# Fitting an antibody to a small, mixed-charge ubiquitin-like surface

A small protein domain offers few deep pockets. An antibody must instead cover shallow nonpolar patches while finding partners for the charges around them. Here the target is the multi-ubiquitin domain-containing protein from Microbacterium, and the binder is an antibody Fv.

Target sequence: MSSTITEKVKNRVVSVTVNRKPVDLPDKHVTGRVIKESAIAQGVAIGLDFQLSEKKGAKFHPVADTDTITVQNGDEFRAVTGEDNS

Starting design: VH: QVQLVESGGGLVKPGGSLRLSCAASGFGDDGLLMTWIRQAPGQGLEWVSYILSSVDLIYYADSVKGRFTISRDNAKNSLFLQMNSLRVEDTAVYYCARLDIANFKEVWGQGTTVTVSS VL: DIQMTQSPSSLSASVGDRVTITCRASQSGDMPVNWYQQKPGKAPKLLIYANNRLASGVPSRFSGSGSGTDFTLTISSLQPEDFATYYCQQNGNPRYTTFGQGTRLEIK

The predicted pose of the binder on its target:
């Protein structure tokens, strides 16, 4: 007779940066909105209305709130207002 | 008008369990950071656990890790804290708090008292 | 672990005074600090987040400053309703957050 052990589901944590600060994400598949929410929850001084972009190579590419993207450890993001204009 | 109401506190012996509830009213379903914070009698604030509601990103203080479990029911806009293996040091008023991330407004409940005593 | 140490533990001041409360982190870092106000018998209220940003609905007489290991909450002109205990909080690393031990402000 085999015994069954109930194991807690491990958090799948991916650590990225937003404005050069570390931010843990709950899954490798996340929306732009989730990235900004996670950053705010973890003390990055941004708002949900900031424009998010992801560094891919030498360029930053916009990530809309509703875009689902695949992230990995060390991925870099930038969130800026219109006041920063870049 | 946003309000949070905690319940489920009480007197329990060491090693016992309690389940705290936090019911929210008066606001919509936004991306939210929900948090449990406690305050022992005559002492300062101690963070216990948080959950980011949209994706269940969860963290615990080291002092409660493995004994406490945070969870929520999105349909009822409710937050829970299951507290097992309670110790005298867990005696405190337990607050739930909700951060409205969009406007940086944080709302706290009135607290519920947990007393762990033999 | 990062410990947050506030000073002073308590102080008395008069209406109209400028009041300064400090918080020191045990480690240097690029970690944001929040400030909370708690009146007797009430839940805490967020005043300042991310070192120096004023929370919604908080009067402009409150301000925050600091970097590295030293952080300050300032009340520029103390009002009768500012009698409370004040807490700093390291709102930092995604795996934990800690509060300072509190500063009790008494109004004469």
């Amino acid at each position: 007779m085999s015994s069954t052990i109930t194991e807690k589901v491990k958090n799948r944590v991916v650590s990225v940066t937003v404005n050069r600060k570390p931010v843990d994400l709950p899954d490798k598949h996340v929306t732009g909105r989730v990235i900004k929410e996670s950053a705010i929850a973890q003390g990055v001084a941004i708002g949900l209305d900031f424009q998010l972009s992801e560094k891919k190579g030498a360029k930053f590419h916009p990530v809309a709130d509703t875009d689902t993207i695949t992230v990995q450890n060390g991925d870099e993001f930038r969130a800026v207002t219109g006041e920063d204009n870049s | 008008q946003v309000q949070l109401v905690e319940s489920g506190g009480g007197l329990v012996k060491p090693g016992g369990s309690l389940r705290l509830s936090c019911a929210a009213s008066g606001f919509g379903d936004d991306g939210l950071l929900m948090t449990w914070i406690r305050q022992a009698p005559g002492q300062g604030l101690e963070w216990v656990s948080y959950i980011l509601s949209s994706v269940d990103l969860i963290y615990y203080a080291d002092s409660v890790k493995g004994r406490f479990t945070i969870s929520r029911d999105n349909a009822k806009n409710s937050l829970f804290l299951q507290m097992n293996s309670l110790r005298v040091e867990d005696t405190a008023v337990y607050y739930c708090a909700r951060l409205d991330i969009a406007n940086f407004k944080e709302v706290w409940g009135q607290g519920t008292t947990v007393t762990v005593s033999s | 672990d990062i410990q947050m140490t506030q000073s002073p533990s308590s102080l008395s001041a008069s209406v109209g005074d400028r009041v300064t409360i400090t918080c020191r982190a045990s480690q240097s870092g690029d970690m944001p600090v929040n400030w909370y106000q708690q009146k007797p018998g009430k839940a805490p209220k967020l005043l300042i987040y991310a070192n120096n940003r004023l929370a919604s609905g908080v009067p402009s007489r409150f301000s925050g400053s600091g970097s590295g290991t030293d952080f300050t909450l300032t009340i520029s002109s103390l009002q009768p309703e500012d009698f409370a205990t004040y807490y700093c909080q390291q709102n930092g690393n995604p795996r934990y957050t800690t509060f300072g031990q509190g500063t009790r402000l008494e109004i004469k």

Residues are numbered sequentially along each chain shown. In the target, a helical stretch around V34 to Q42 mixes nonpolar side chains with E37 and Q42, while the nearby strand K21 to D24 carries both charges. The structures and binding effects below are all computed, and only experiments could confirm them. The start itself had no reliably predicted pose.

1. The first design combined heavy A102S (CDR-H3) with light R53K (CDR-L2) and T97W (CDR-L3). Predicted binding was improved, and all three carried forward. Old contacts cannot be compared, but heavy S102 now lightly met target L48, and light W97 grazed A41. Light K53 had no steady contact. Tryptophan's larger nonpolar surface may have helped near A41, though nothing separates the three effects.

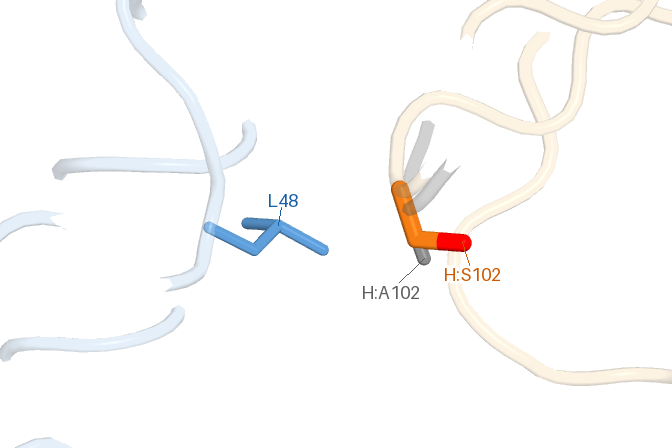
Heavy A102→S near target L48, with the old side chain in gray, the new one in orange and the target's residues in blue. Dashes in these pictures mark polar contacts in a single prediction; the text goes by what most predictions agree on, which may be fewer bonds.

2. Next came heavy D56Q (CDR-H2) + heavy F104E (CDR-H3) + light P94L (CDR-L3). The combination was computed to be strongly unfavorable and was dropped. In the running best, heavy F104 packed against target I40, light P94 lightly touched Q42, and heavy D56 had no steady contact. The variant had no reliable pose. A charged glutamate is probably a poor match for nonpolar I40, but the substitutions were not tested apart.

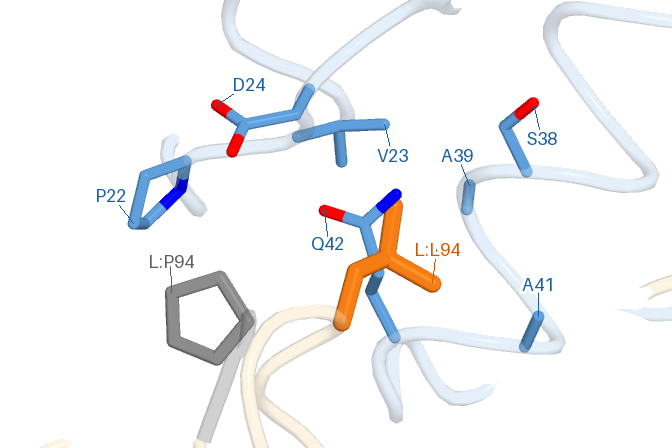
Light P94→L laid onto the earlier design's pose, near target P22, D24, A41 and Q42.

3. This design paired light P32G (CDR-L1) with light N91T (CDR-L3). Predicted binding was reduced, so neither was kept. Both original residues packed on target G43; G32 and T91 met it only lightly, with T91 also brushing Q42. The pose shifted, and light D30 exchanged a backbone hydrogen bond to K21 for packing on it, while light M31 lost its K21 contact. Glycine's missing side chain probably accounts for the thinner contact at position 32.

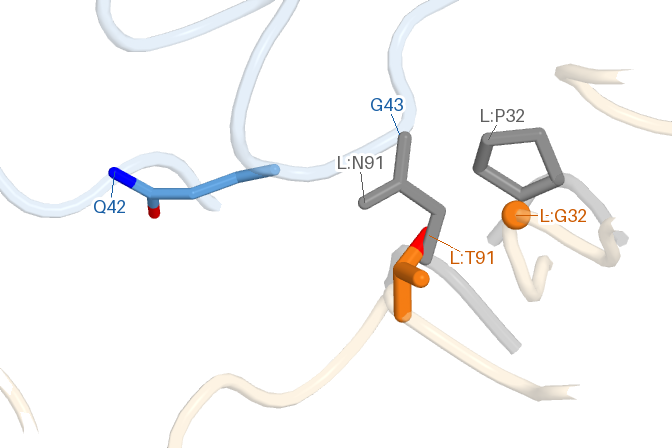
Light P32→G and N91→T near target Q42 and G43, with the old binder laid onto the new pose.

4. Heavy L57M (CDR-H2) was tried with light N91G (CDR-L3). The pair was computed to be unfavorable and was set aside. Heavy L57 had lightly touched target D24, P26, S38 and Q42; M57 packed on L25 and P26. Light N91's packing on G43 faded to a light touch with glycine. Heavy Y50 gained a side-chain hydrogen bond to the backbone of A41, and light P32 packed on A45. These gains leave the poorer result largely unexplained.

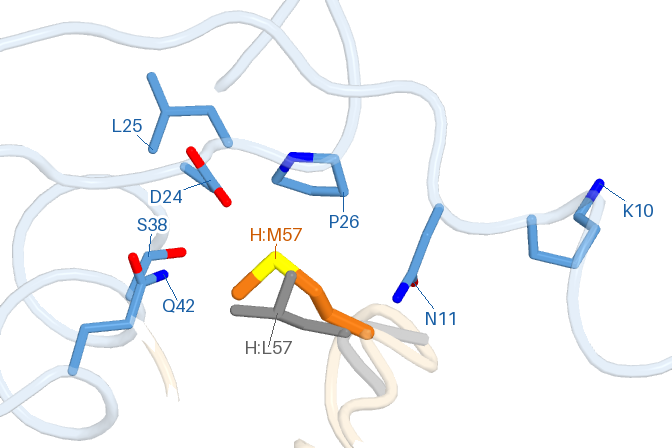
Heavy L57→M near target D24, L25, P26 and Q42.

5. Heavy L52I (CDR-H2) and light G92Y (CDR-L3) were introduced together. Predicted binding was improved, and both joined the running best. Heavy L52 had packed on target E37 and A41; I52 covered A41 and Q42. Light G92 had only grazed Q42, whereas Y92 packed on P22. The pose shifted, bringing light D30 onto R20 and light K53 onto A45, while light P32 moved from G43 to K21. Tyrosine's aromatic surface may suit the proline, though its effect was not isolated.

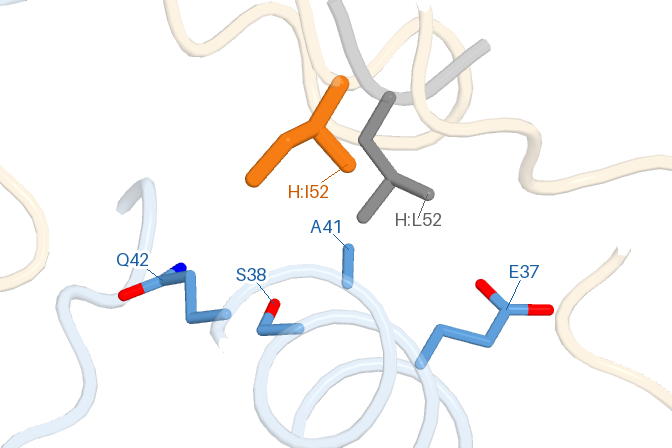
Heavy L52→I near target E37, A41 and Q42.

6. Four substitutions followed: heavy I52V + heavy D56N (both CDR-H2) + light D30L (CDR-L1) + light R95I (CDR-L3). Predicted binding was greatly reduced, and the running best stood. It had salt bridges from light D30 to target R20 and from light R95 to D24, plus heavy I52 packing on A41 and Q42. Heavy D56 had no steady contact. No reliable pose emerged for the variant. Giving up both charge pairs at once is a plausible cause, but not a proven one.

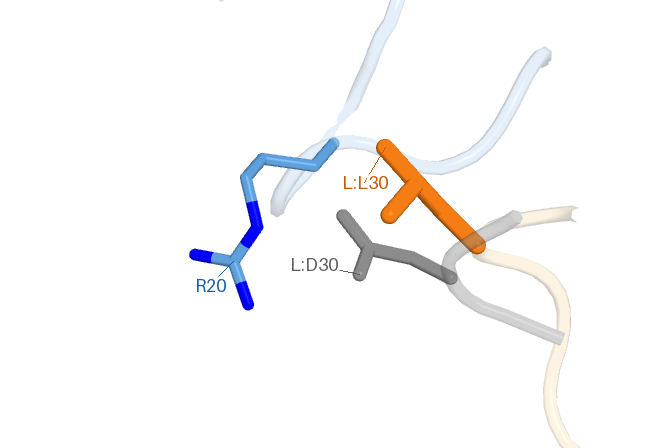
Light D30→L laid onto the earlier design's pose, near target R20.

7. This design carried heavy Y50R (CDR-H2), light P32S (CDR-L1), light Y49H (framework) and light N91D (CDR-L3). Together they were computed to be unfavorable, and none was retained. Heavy R50 formed a side-chain hydrogen bond to the backbone of target A41, where Y50 had only touched Q42. Light S32 still packed on K21, D91 made a backbone hydrogen bond to K21, and H49 lost a light A45 contact. Elsewhere, heavy I101 gained A41 but lost L48, and heavy Y59 and light P94 left D24. Those losses may have outweighed the gains.

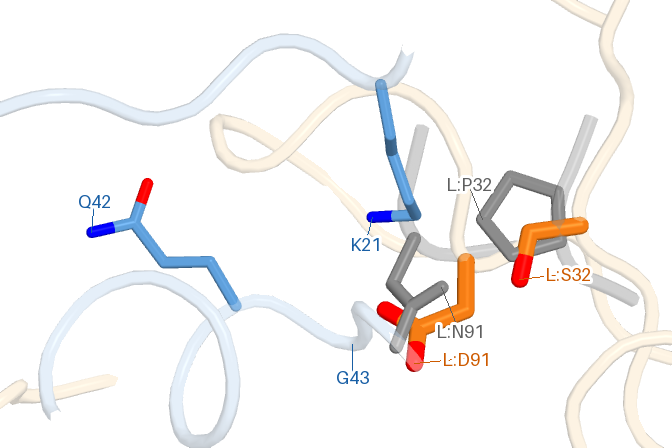
Light P32→S and N91→D near target K21, Q42 and G43.

8. Heavy I52T (CDR-H2) was combined with light D30Y (CDR-L1). The result was a large predicted loss, and both were discarded. Heavy I52 had packed on target A41 and Q42; T52 packed on E37 instead. Light Y30 packed on K21 and P22, but gave up D30's salt bridge with R20. The whole pose differed. Threonine is smaller and more polar than isoleucine, so it probably suits nonpolar A41 less well.

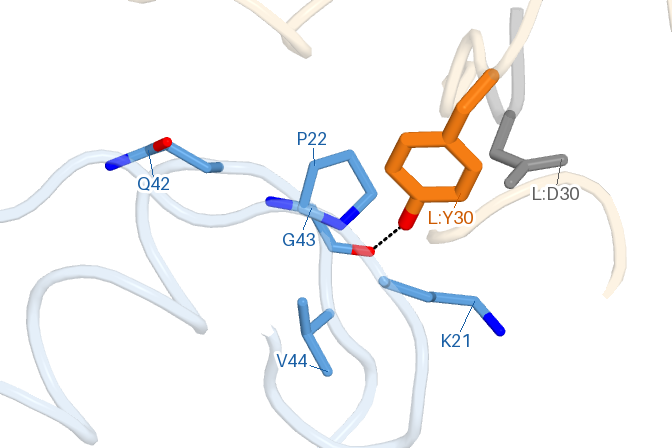
Light D30→Y near target K21, P22 and G43, with the old binder laid onto the new pose.

9. Heavy I101L (CDR-H3) joined light D30T (CDR-L1), light Y92H and light R95I (both CDR-L3). The set was computed to be strongly unfavorable and went no further. Heavy I101 had packed on target E37, I40 and L48, and light Y92 on P22; light D30 and R95 held salt bridges with R20 and D24. The variant's pose was unreliable. Both charge pairs were again removed together, a possible contributor among four changes.

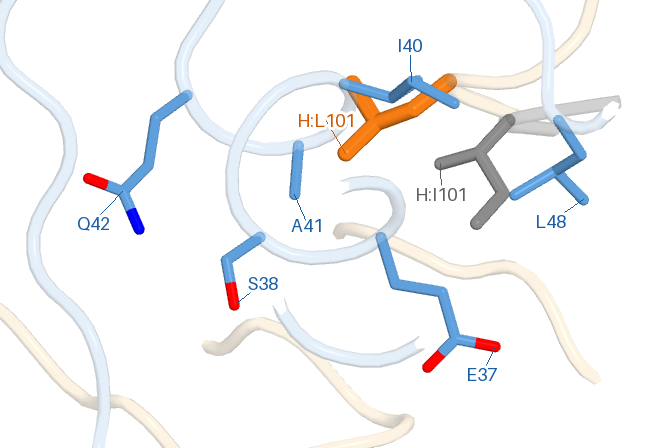
Heavy I101→L laid onto the earlier design's pose, near target E37, I40 and L48.

10. Heavy L33V (CDR-H1) + heavy L57M + heavy Y59K (both CDR-H2) + light D30Q (CDR-L1) were tested as a group. Predicted binding was greatly reduced, leaving the running best in place. V33 kept the packing on target A41, and M57 kept D24, L25 and P26. Heavy Y59 had packed on E7 and D24 and hydrogen-bonded to D24; K59 formed a salt bridge with D24 instead. Light Q30 lost the R20 salt bridge, and light Y92 left P22. One new charge pair apparently did not repay the lost contacts.

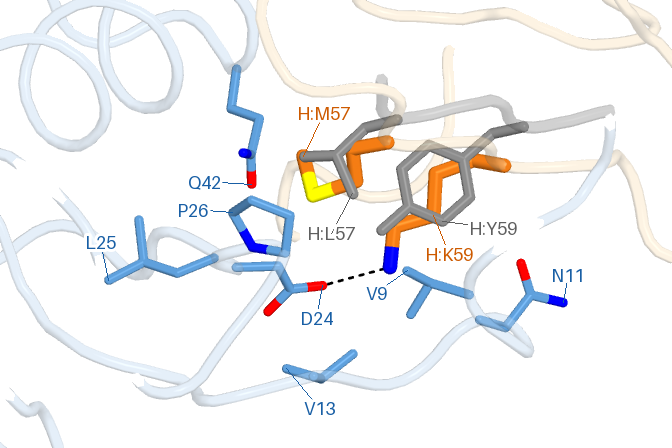
Heavy L57→M and Y59→K near target D24, L25 and P26.

11. Here heavy L57A and I58L (CDR-H2), heavy F104L (CDR-H3) and light D30Y (CDR-L1) changed together. The combination was predicted to be far weaker and was rejected. Heavy A57 kept only target P26 from L57's contacts with D24, L25 and P26. L104 lost the packing on I40, while L58 gained a light touch on V9. Light Y30 packed on K21 and P22 and hydrogen-bonded to G43's backbone, but heavy I52 lost A41 and Q42. Alanine's smaller surface may be part of the problem.

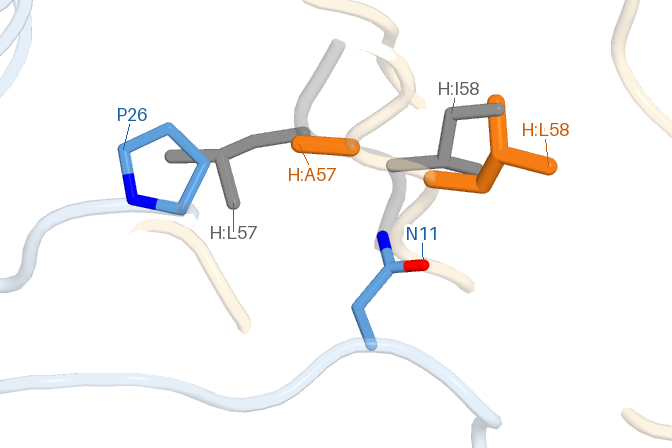
Heavy L57→A and I58→L near target N11 and P26, with the old binder laid onto the new pose.

12. Heavy F104H (CDR-H3) was paired with light N91T (CDR-L3). Predicted binding was improved, and both were carried forward. Heavy H104 only grazed target I40, where F104 had packed. Light N91 had lightly touched Q42 and G43; T91 made a backbone hydrogen bond to K21. Heavy I101 also gained A41, light P32 gained G43, and light A50 gained A45. These added contacts may have compensated for the weaker one at I40.

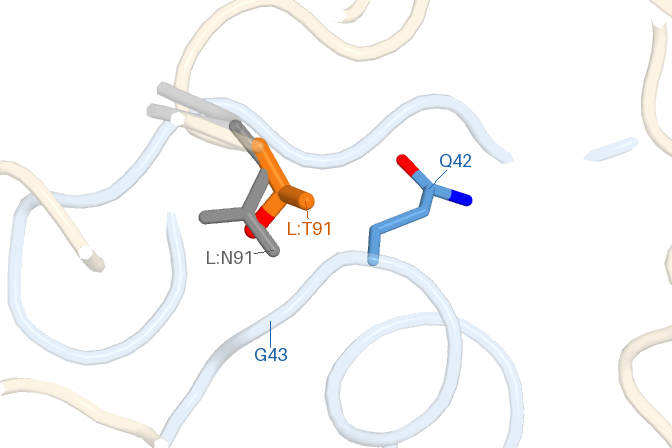
Light N91→T near target Q42 and G43.

13. The next pair was heavy L33T (CDR-H1) + heavy V55I (CDR-H2). It was computed to be strongly unfavorable, so the running best was unchanged. There, heavy L33 packed on target A41, and heavy V55 on P26 and V34. The variant gave no reliable pose to compare. Threonine's polarity may fit poorly beside A41, while isoleucine keeps position 55 nonpolar but makes it bulkier; the design cannot say which mattered.

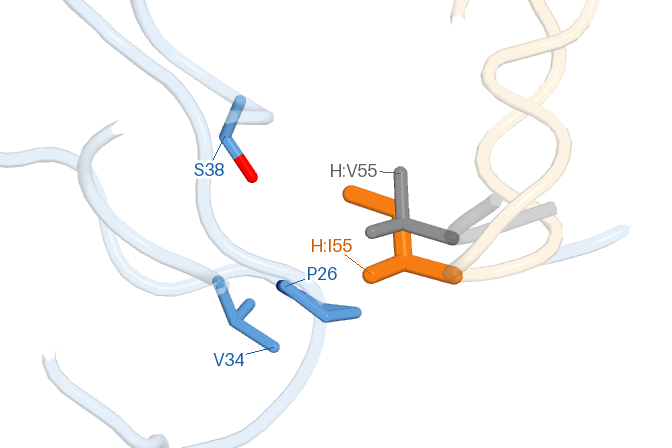
Heavy V55→I near target P26 and V34.

14. Heavy Y59E (CDR-H2) came with light P32D (CDR-L1). Predicted binding fell sharply, and neither was kept. Heavy Y59 had packed on and hydrogen-bonded to target D24, while light P32 packed on K21 and G43. No dependable pose remained. Glutamate would place a negative charge near negative D24, a likely source of repulsion, though the contribution of P32D is unknown.

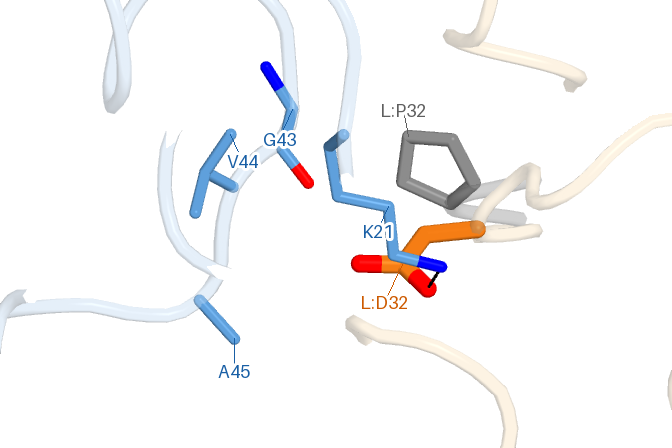
Light P32→D near target K21, G43 and A45.

15. Heavy S53T (CDR-H2) was joined by light D30S (CDR-L1), light N52S (CDR-L2) and light Y96S (CDR-L3). Together they were computed to be favorable and entered the running best. Only position 30 touched the target steadily: D30 had packed on R20, by now without a salt bridge, and S30 packed on both R20 and K21. The pose shifted, costing light P94 its packing on Q42 and light R95 a hydrogen bond to S15. Small, polar serine appears to be tolerated beside these basic residues, but the contacts do not fully explain the gain.

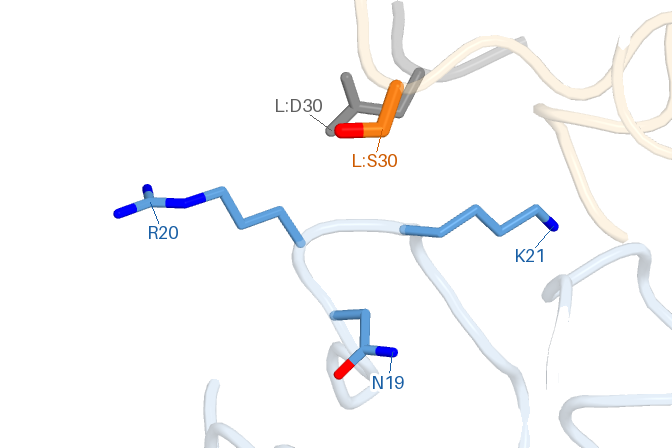
Light D30→S near target N19, R20 and K21.

16. This design held heavy D56N (CDR-H2), light P32G (CDR-L1) and light T91G (CDR-L3). A large loss was predicted, and all three were dropped. Heavy D56's light touch on target V9 vanished, as did light P32's packing on K21 and G43 and light T91's backbone hydrogen bond to K21. Heavy L33 also left A41, and heavy Y59 no longer packed on D24. Two glycines remove side-chain surface from the light chain's edge, which may have weakened its hold.

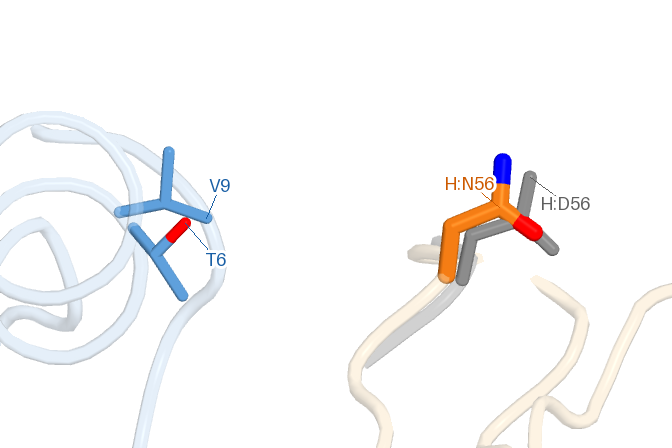
Heavy D56→N near target T6 and V9.

17. Heavy L57G (CDR-H2) + light S30G (CDR-L1) + light K53A (CDR-L2) were made together. They were computed to be strongly unfavorable and were not adopted. Heavy L57 had packed on target D24, light S30 on R20 and K21, and light K53 on A45. The variant lacked a reliable pose. All three substitutions shorten or remove side chains, so lost contact surface is a reasonable suspicion.

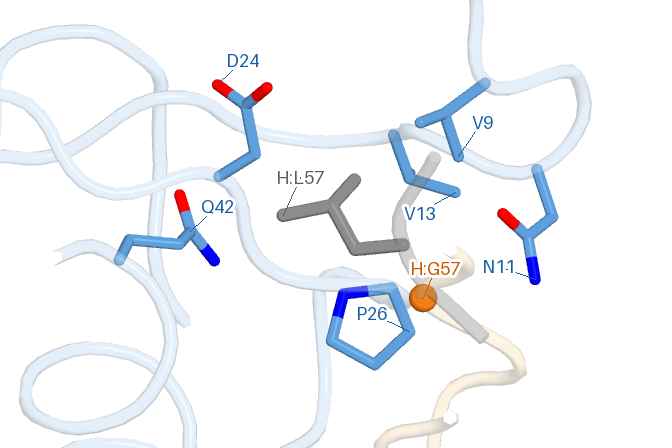
Heavy L57→G near target D24, P26 and Q42.

18. Heavy G31S and light P32G, in CDR-H1 and CDR-L1, formed the next pair. Predicted binding was essentially unchanged, and the running best was retained. Heavy S31 gained a hydrogen bond to target E37, which G31 had only touched. Light G32 kept just a light contact with K21 and G43, and light Y92 lost its backbone hydrogen bond to K21. Gain and loss may roughly have cancelled.

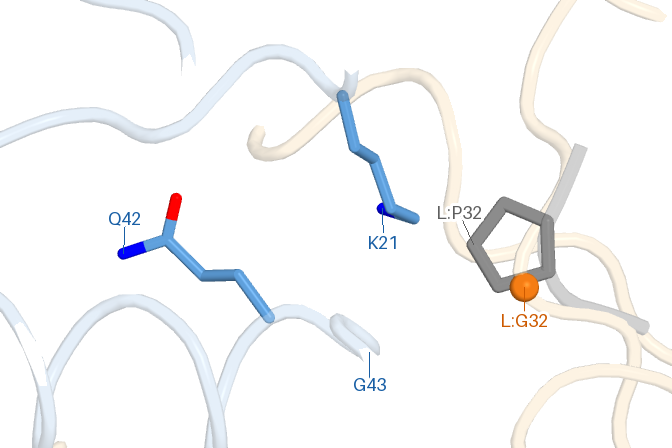
Light P32→G near target K21, Q42 and G43.

The overall best was therefore design 15, predicted to bind far better than the start and with a confident modelled interface.

Final design: VH: QVQLVESGGGLVKPGGSLRLSCAASGFGDDGLLMTWIRQAPGQGLEWVSYIITSVDLIYYADSVKGRFTISRDNAKNSLFLQMNSLRVEDTAVYYCARLDISNHKEVWGQGTTVTVSS VL: DIQMTQSPSSLSASVGDRVTITCRASQSGSMPVNWYQQKPGKAPKLLIYANSKLASGVPSRFSGSGSGTDFTLTISSLQPEDFATYYCQQTYNPRSWTFGQGTRLEIK

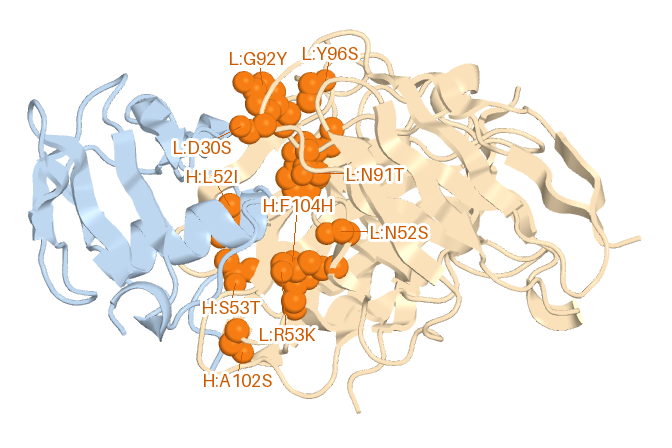
The whole final complex, with the target in pale blue, the binder in pale orange and side chains that differ from the start as orange spheres.

What does this target want? The predictions favor a nonpolar heavy-chain core: L33, I52 and I101 around target A41, with V55 on P26 and V34. Threonine at 33 or 52 appeared only in much poorer designs, but so did valine at either position, always with other changes. Beside D24, heavy Y59 offers both packing and a hydrogen bond; neither lysine nor glutamate replaced it successfully. Heavy L57 also packs there, and no design with methionine, alanine or glycine at that position improved.

On the light chain, the predictions favor Y92 against P22, A50 and K53 against A45, and a small polar S30 beside R20 and K21. T91 supports a backbone hydrogen bond to K21, but threonine there accompanied both a loss and a gain, so its value seems to depend on its surroundings. P32 packs on K21 and G43; glycine in its place ranged from neutral to much worse, depending on its companions.

Designs that put a negative charge near I40 or D24, or trimmed several contact side chains at once, fared badly. Since nearly every lesson comes from combined substitutions, single changes would be the clearest next test.